User: The target is cellular retinoic acid-binding protein 1: MGRRTGAAACSPRASYPACNTSLQQHPPPSLQHYPAACTLSILHLQRTNHVAIMVDAFCATWKLVDSQNFDEYMKELGVGFATRQVGNVTKPTIVISHEDERVVVKTQSTFKNTEVSGKLGEEFDETTADDRTVKSTFTMEGDNLVQVQKWDGKETKFVRELKDGKMVMTLTFGGVQAVRTYEKA

The starting design is a 69-residue minibinder: QSAAERARYTAEYRRLRRELLRFPNPEARAMLRMMERRRDEITNQANRDDMLRLITEWLRAKIRELRAQ

Folding the sequences together gives this model.
Amino acid sequence: MGRRTGAAACSPRASYPACNTSLQQHPPPSLQHYPAACTLSILHLQRTNHVAIMVDAFCATWKLVDSQNFDEYMKELGVGFATRQVGNVTKPTIVISHEDERVVVKTQSTFKNTEVSGKLGEEFDETTADDRTVKSTFTMEGDNLVQVQKWDGKETKFVRELKDGKMVMTLTFGGVQAVRTYEKA
Amino acid sequence: QSAAERARYTAEYRRLRRELLRFPNPEARAMLRMMERRRDEITNQANRDDMLRLITEWLRAKIRELRAQ
């Protein structure tokens, strides 16, 4: 039960991110009428709901329709030749969902299925399709759903952006960038 | 060494390929043909051997999956 009634309004904690926007049905009384501790709790709750709404925009079933420079990205990562040949011709379906405060990303194809899950801002362990063991984190950067993978002092970044009803995923490693474009199924 | 490995994977590939094609699964068949087309386009022998190994391992896993359905 994730209710934030009463206790959240009267017991602010510094561990929360900065609060934004209102939660009330009508304009609140002047903020000068609320204790500062209650005001911070209300703003934090509003920000939490806003981030959840932003993530929900990505929640759909997505099919790959375009891929640029993916072979070079995979080469830079050190992905082996045979695996890259399959990667270059496979058109996966990506299912994004938001479940129990977790972002869930399932990658589905007749070749291989993978699934990752994590709460926004919290690092989790992932074994990638190309067999790296990484520390992975989902965040929201503006309107974009971002995933960063870190291992052995290296990092790669996936920026998922919504443009014209499509999801555009930009993958960056070192000086190499790939762009993969998906449409709703 | 490498030739012996190639012979082993070639024999297993042929057996598993025949078995996969008995399943009424057009998506699995399409994936197999796609990987085979990529293999046939490879001119470097070591890379072709790697591709044959990958296809053979995929066939094993896919047949196991299809049998469990």
């Amino acid at each position: 039960m994730g209710r934030r009634t009463g206790a959240a309004a009267c017991s602010p904690r510094a561990s929360y991110p900065a609060c934004n926007t209102s939660l009330q049905q009508h304009p609140p009384p002047s903020l000068q009428h609320y204790p500062a501790a209650c005001t911070l709790s209300i703003l934090h709750l509003q920000r939490t709901n806003h981030v959840a709404i932003m993530v929900d925009a990505f929640c759909a079933t997505w099919k790959l329709v375009d891929s640029q420079n993916f072979d070079e990205y995979m080469k830079e990562l050190g992905v082996g030749f045979a695996t890259r040949q399959v990667g270059n011709v496979t058109k996966p379906t990506i299912v994004i969902s938001h479940e129990d405060e977790r972002v869930v990303v399932k990658t589905q194809s007749t070749f291989k299925n993978t699934e990752v899950s994590g709460k926004l801002g919290e690092e989790f362990d992932e074994t990638t399709a190309d067999d790296r063991t990484v520390k992975s984190t989902f965040t929201m950067e503006g309107d974009n759903l971002v995933q960063v993978q870190k291992w052995d002092g290296k990092e790669t970044k996936f920026v998922r952006e919504l443009k014209d009803g499509k999801m555009v995923m930009t993958l960056t490693f070192g000086g190499v960038q790939a762009v993969r474009t998906y449409e709703k199924a | 060494q490498s030739a012996a490995e190639r012979a082993r994977y070639t024999a297993e590939y042929r057996r598993l390929r025949r078995e996969l094609l008995r399943f009424p699964n057009p998506e699995a068949r399409a994936m197999l043909r796609m990987m085979e087309r990529r293999r046939d386009e490879i001119t470097n022998q070591a890379n072709r051997d790697d591709m044959l190994r990958l296809i053979t391992e995929w066939l094993r896993a896919k047949i196991r999956e299809l049998r469990a359905q």

Where do they meet?

Model: All structures and binding effects here are computed, not measured. The site is a largely hydrophobic patch on the target, formed by helical residues Phe81, Ala82, Gln85, Val86 and Val89 and loop residues Thr110 and Phe111. The binder covers it with Met31, Met34, Met35 and Arg38 from helix 2, Ile42 from a loop, and Asn47, Met51, Leu54, Trp58 and Lys62 from helix 3.

User: Call the best binder so far the parent sequence. What do p.Glu41Arg and p.Met51Phe do to it?

Model: Glu41 in helix 2 has no lasting target contact, while Met51 rests against target Ala82 and Gln85. Computed binding is essentially unchanged, so the parent sequence stays. Arg41 also makes no stable contact, and Phe51 keeps methionine's partners and adds Val86. The ring seems to fit without an evident benefit.

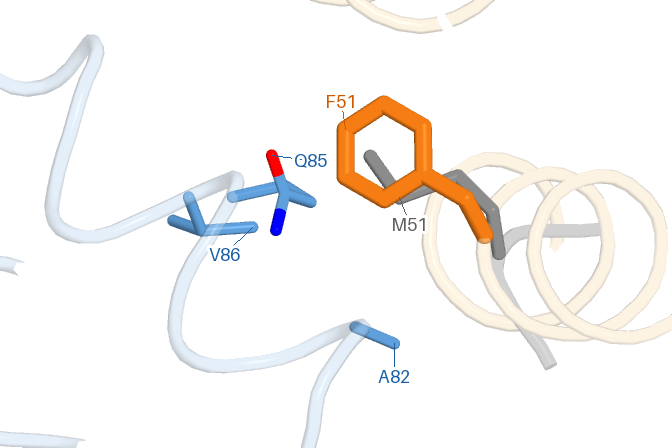
The p.Met51Phe edit, with the old side chain gray, the new one orange, and target Ala82, Gln85 and Val86 blue. These views use one predicted model apiece and draw its polar contacts as dashes; only those that persist from model to model count as bonds in the text.

User: What about p.Asn47Arg with p.Leu54Arg?

Model: Asn47 lies against target Phe81, and Leu54 against Ala82. This mutant is predicted to bind far worse, and cannot be placed reliably on the target. Burying a charge at position 54 is a plausible cause, but the two edits are not separated.

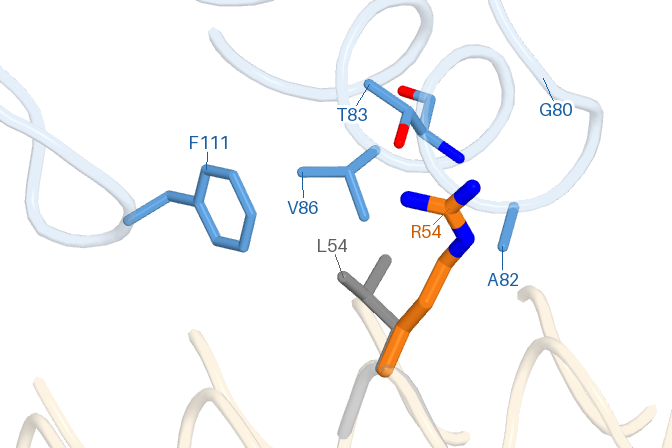
The p.Leu54Arg edit overlaid on the parent's pose, near target Ala82, Val86 and Phe111.

User: And p.Lys62Gln?

Model: Lys62 hydrogen-bonds to the backbone of target Thr110. Computed binding goes down sharply, leaving no dependable bound arrangement. The shorter, neutral glutamine may be unable to hold that loop as lysine does.

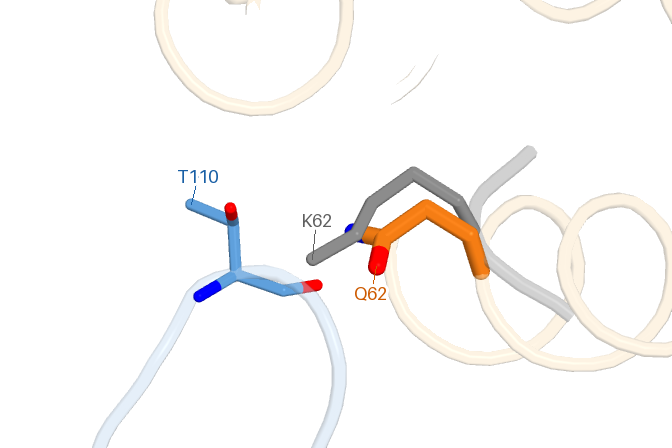
The p.Lys62Gln edit beside target Thr110.

User: What happens with p.Asp50Phe?

Model: Asp50 in helix 3 only grazes target Ala82. The edit is predicted to diminish binding greatly, and the binder's placement becomes uncertain. A bulky ring may not fit here, or aspartate's polar group may matter more than its light contact suggests.

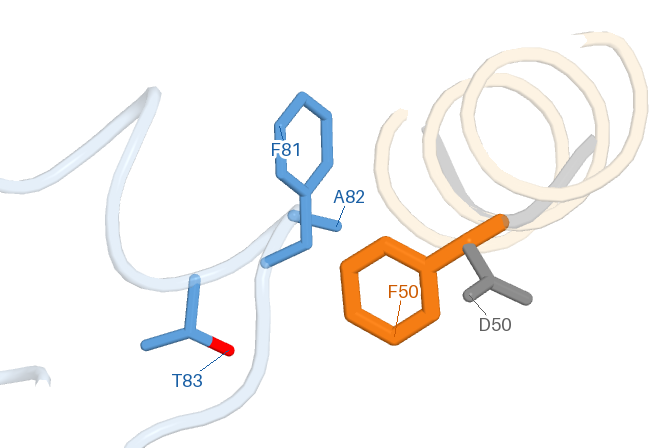
The p.Asp50Phe edit overlaid on the parent's pose, by target Phe81, Ala82 and Thr83.

User: How does p.Leu54Tyr fare?

Model: Leu54 sits against target Ala82. The mutant is predicted to bind worse. Tyr54 also reaches target Thr83, Val86 and Phe111, and binder Arg38 picks up target Gln85, but binder Met35 loses Phe111. The ring probably gains its contacts at a neighbor's expense.

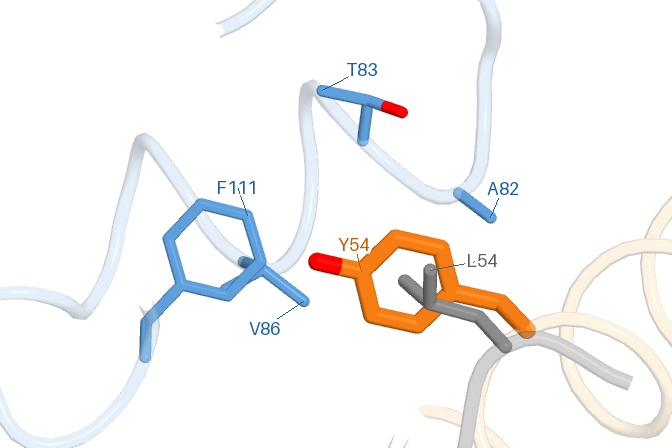
The p.Leu54Tyr edit among target Ala82, Thr83, Val86 and Phe111.

User: Suppose p.Arg38Leu comes with p.Met51Tyr?

Model: Arg38 touches target Val89, and Met51 touches Ala82 and Gln85. Computed binding goes far down. Leu38 meets Gln85 instead, Tyr51 keeps only Ala82, and binder Met35 loses target Phe111. The packing appears to shift, and either edit could be responsible.

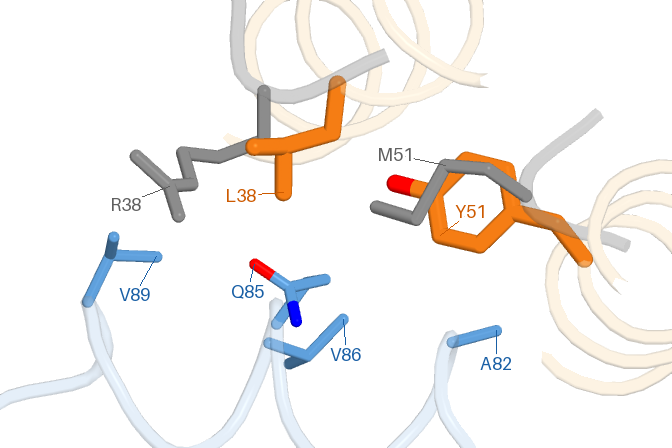
The p.Met51Tyr and p.Arg38Leu edits with target Ala82, Gln85, Val86 and Val89.

User: What does p.Leu54Phe do?

Model: It again replaces the leucine against target Ala82, and is predicted to diminish binding. Like tyrosine, Phe54 adds target Thr83, Val86 and Phe111 while binder Met35 loses Phe111. That points to ring bulk, rather than tyrosine's hydroxyl, as the likely problem.

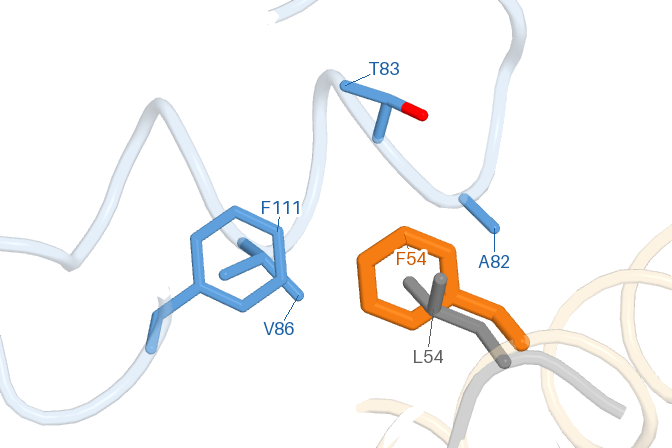
The p.Leu54Phe edit among target Ala82, Thr83, Val86 and Phe111.

User: And p.Glu27Arg with p.Met31Val?

Model: In helix 2, Glu27 brushes target Thr110, and Met31 covers Thr110 and Phe111. This mutant is predicted to bind worse. Arg27 has no lasting contact, and Val31 retains only Thr110. Valine may be too short to reach Phe111, though the charge reversal could also contribute.

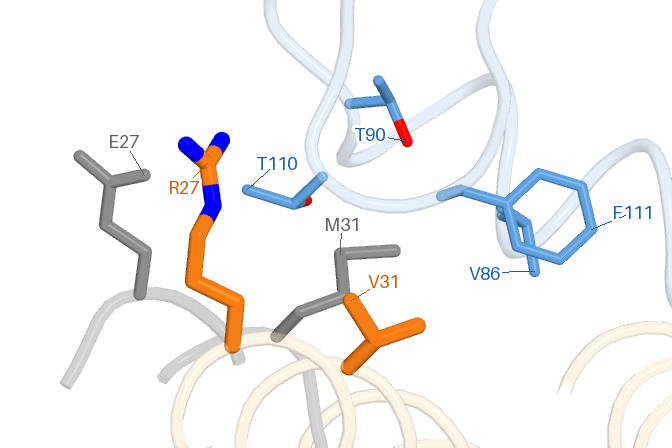
The p.Met31Val and p.Glu27Arg edits with target Val86, Thr90, Thr110 and Phe111.

User: How about p.Gln1Met with p.Glu41Gly?

Model: Neither Gln1, at the binder's N-terminus, nor Glu41 consistently touches the target. Computed binding goes up, and this mutant becomes the parent sequence. Met1 and Gly41 make no stable contact either, so the contacts do not explain the gain.

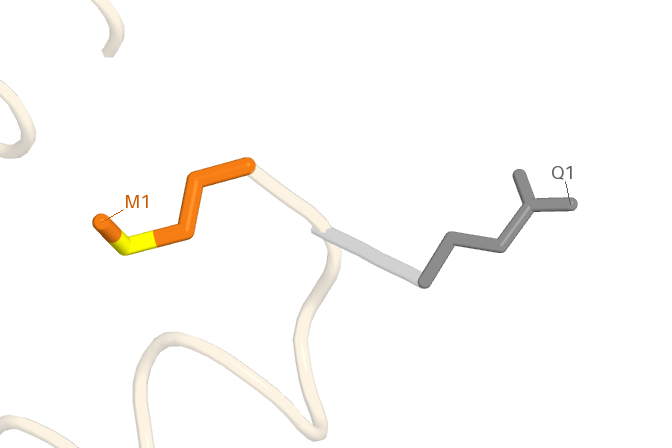
The p.Gln1Met edit, with the old binder overlaid on the new pose and no target residue close enough to draw.

User: What comes of p.Asn47Tyr with p.Trp58Tyr?

Model: Asn47 touches target Phe81. In this parent sequence, Trp58 lies against target Phe111 and hydrogen-bonds to its backbone. The pair is predicted to diminish binding severely. Each tyrosine keeps its packing partner, but the hydrogen bond disappears and binder Met35 loses Phe111. Removing tryptophan's ring NH may be costly, although neither edit is isolated.

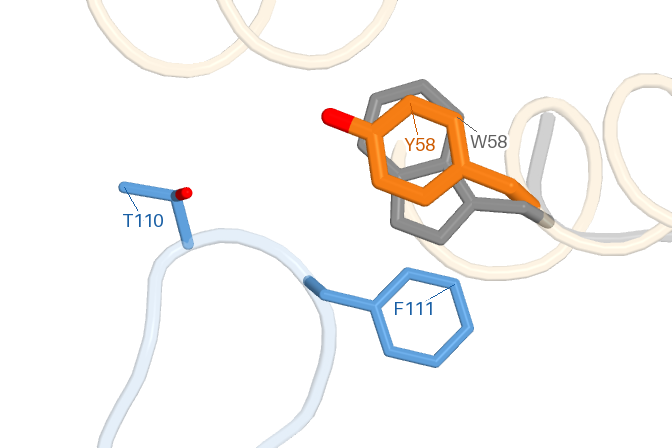
The p.Trp58Tyr edit beside target Thr110 and Phe111.

User: And p.Met35Phe with p.Asp50Leu?

Model: Met35 bridges target Val86 and Phe111. Asp50 now rests on target Ala82 and hydrogen-bonds to the backbone of Phe81 and Ala82. The mutant is predicted to bind far worse, with no trustworthy placement. Leucine's side chain cannot make those bonds, and Phe35 may crowd the interface; either could account for the loss.

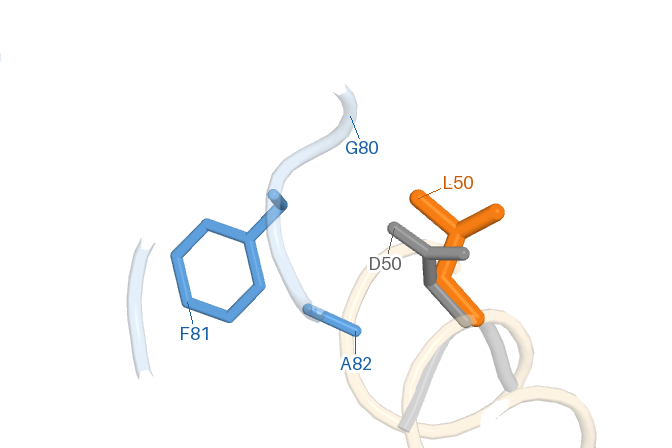
The p.Asp50Leu edit overlaid on the parent's pose, by target Gly80, Phe81 and Ala82.

User: What about p.Arg38Leu alone?

Model: Arg38 now only skims target Gln85 and Val89. The edit is predicted to boost binding and joins the parent sequence. Leu38 settles against Gln85, Val86 and Val89, plausibly because a nonpolar side chain suits the valines. The earlier loss alongside p.Met51Tyr may therefore reflect the tyrosine, the combination or the different parent sequence.

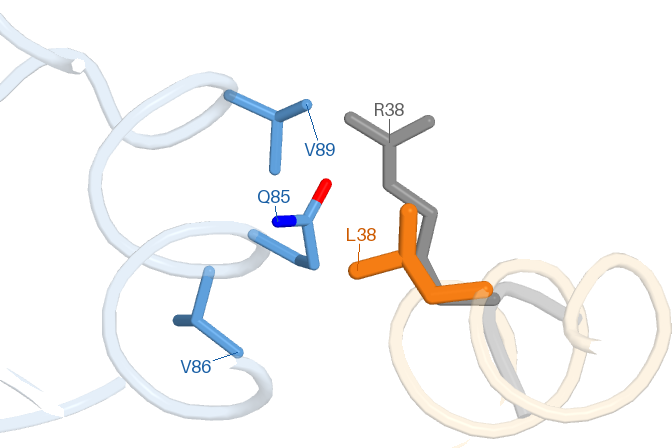
The p.Arg38Leu edit with target Gln85, Val86 and Val89.

User: How do p.Asp40Ala and p.Glu57Ser fare?

Model: Asp40 in helix 2 and Glu57 in helix 3 both lack a regular target partner. The mutant is predicted to bind better, so both edits enter the parent sequence. They remove negative charge, but neither new residue engages the target, and the contacts offer no explanation.

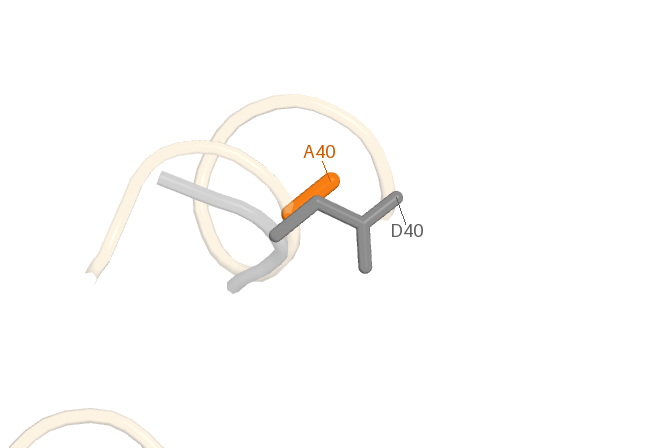
The p.Asp40Ala edit, with no target residue near enough to show.

User: What does p.Leu54Phe do in this parent sequence?

Model: Leu54 here touches target Phe111 as well as Ala82. Computed binding goes down steeply. Phe54 adds Thr83 and Val86, but binder Met35 loses target Phe111, and binder Asp50 no longer packs against Ala82. Again the ring seems to displace its neighbors.

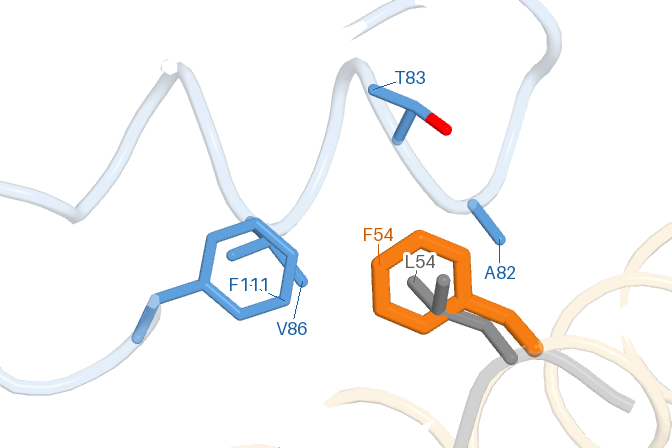
The p.Leu54Phe edit with target Ala82, Thr83, Val86 and Phe111.

User: And p.Glu27Leu?

Model: Glu27 now leans on target Thr110. Computed binding holds about level, and the parent sequence stays. Leu27 makes the same contact, suggesting that the negative charge is dispensable.

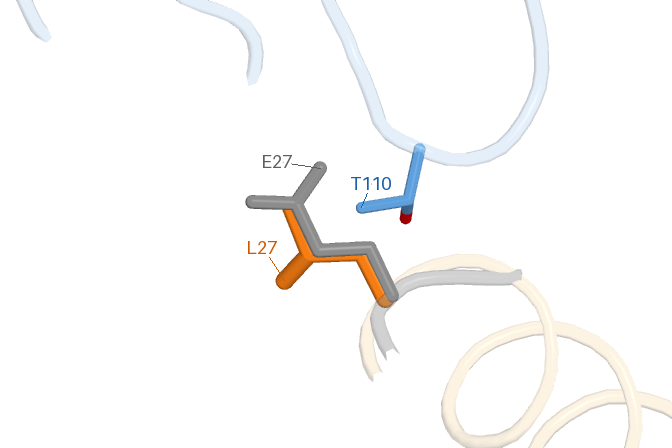
The p.Glu27Leu edit beside target Thr110.

User: What about p.Leu38Met?

Model: Leu38 currently contacts target Gln85 and Val86. The mutant is predicted to bind about as well, so leucine stays. Met38 keeps both and reaches Val89; either nonpolar side chain apparently serves.

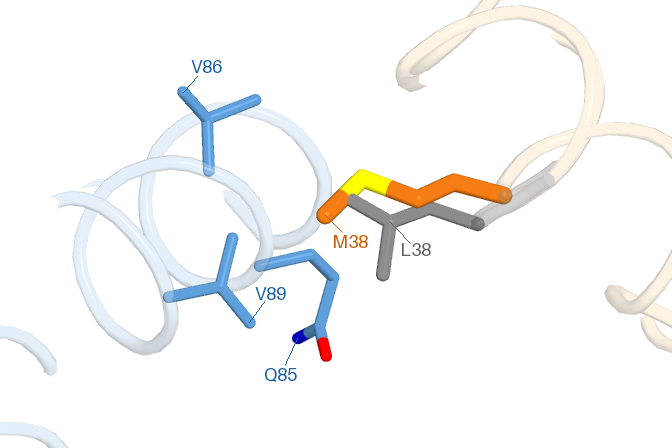
The p.Leu38Met edit with target Gln85, Val86 and Val89.

User: What happens with p.Ile42Trp and p.Met51Asn?

Model: Ile42 touches target Phe81, while Met51 spans Ala82 and Gln85. Together the edits are predicted to diminish binding greatly. Trp42 spreads over all of these, and binder Met34 gains target Val86, but Asn51 hardly reaches Ala82. A short polar residue may leave a gap at 51, or tryptophan may intrude on that space.

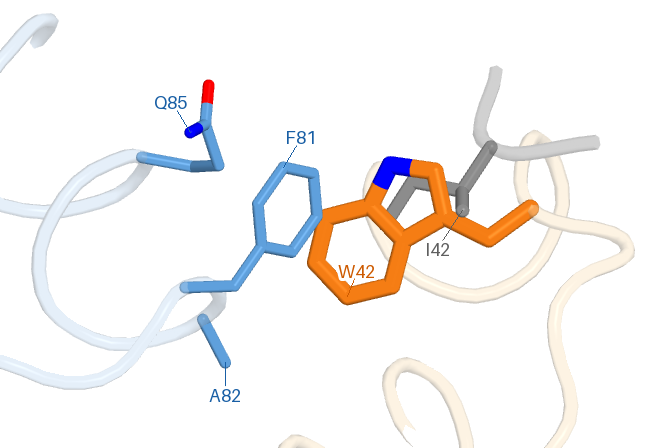
The p.Ile42Trp edit with target Phe81, Ala82 and Gln85.

User: And p.Met31Glu with p.Leu54Phe?

Model: Met31 covers target Thr110 and Phe111, and Leu54 touches Ala82 and Phe111. This mutant is predicted to bind much worse. Glu31 keeps only Thr110, and Phe54 meets Ala82, Thr83 and Val86, so both lose Phe111. Binder Asp50 also loses its packing against Ala82, and binder Trp58 its hydrogen bond to Phe111. Since p.Leu54Phe alone is already very costly, glutamate's share is unclear.

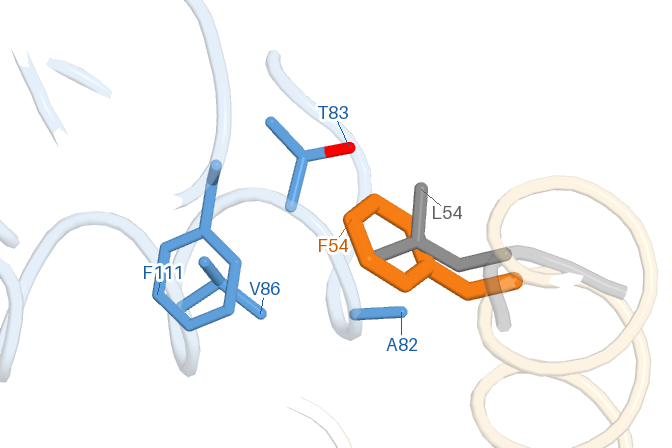
The p.Leu54Phe edit near target Ala82, Thr83, Val86 and Phe111.

User: Which design comes out best overall?

Model: The one carrying p.Gln1Met, p.Arg38Leu, p.Asp40Ala, p.Glu41Gly and p.Glu57Ser. It is predicted to bind far better than the start, with a confidently modelled interface.

Its sequence is: MSAAERARYTAEYRRLRRELLRFPNPEARAMLRMMERLRAGITNQANRDDMLRLITSWLRAKIRELRAQ

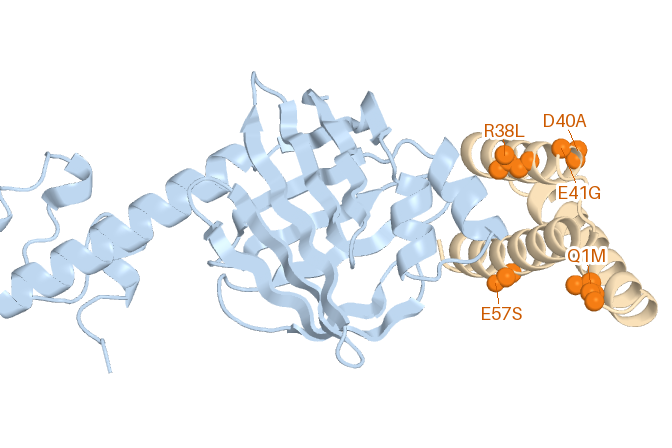
The whole final complex, with the target pale blue, the binder pale orange and side chains that differ from the start as orange spheres.

User: What does this target want from a binder?

Model: The predictions favor medium-sized nonpolar side chains across the patch: binder Met31, Met35 and Leu54 around target Phe111, and leucine or methionine at 38 against target Gln85 and Val86. Binder Met51 covers target Ala82 and Gln85, where phenylalanine also seems tolerated. Binder Ile42 and Asn47 meet target Phe81, and binder Met34 meets Val89.

They also favor keeping side chains that can hydrogen-bond to the target backbone: binder Asp50 to Phe81 and Ala82, and binder Trp58 to Phe111. Binder Lys62 appears worth keeping too, although its starting bond to Thr110 is not seen in the final interface.

They disfavor aromatic rings at binder position 54, even when these add contacts, and bulky nonpolar replacements for Asp50. Mutants with charge at 31 or 54, or tyrosine or asparagine at 51, also fare poorly, though each carries a second edit. Positions away from the interface can raise computed binding too, for reasons the contacts do not reveal.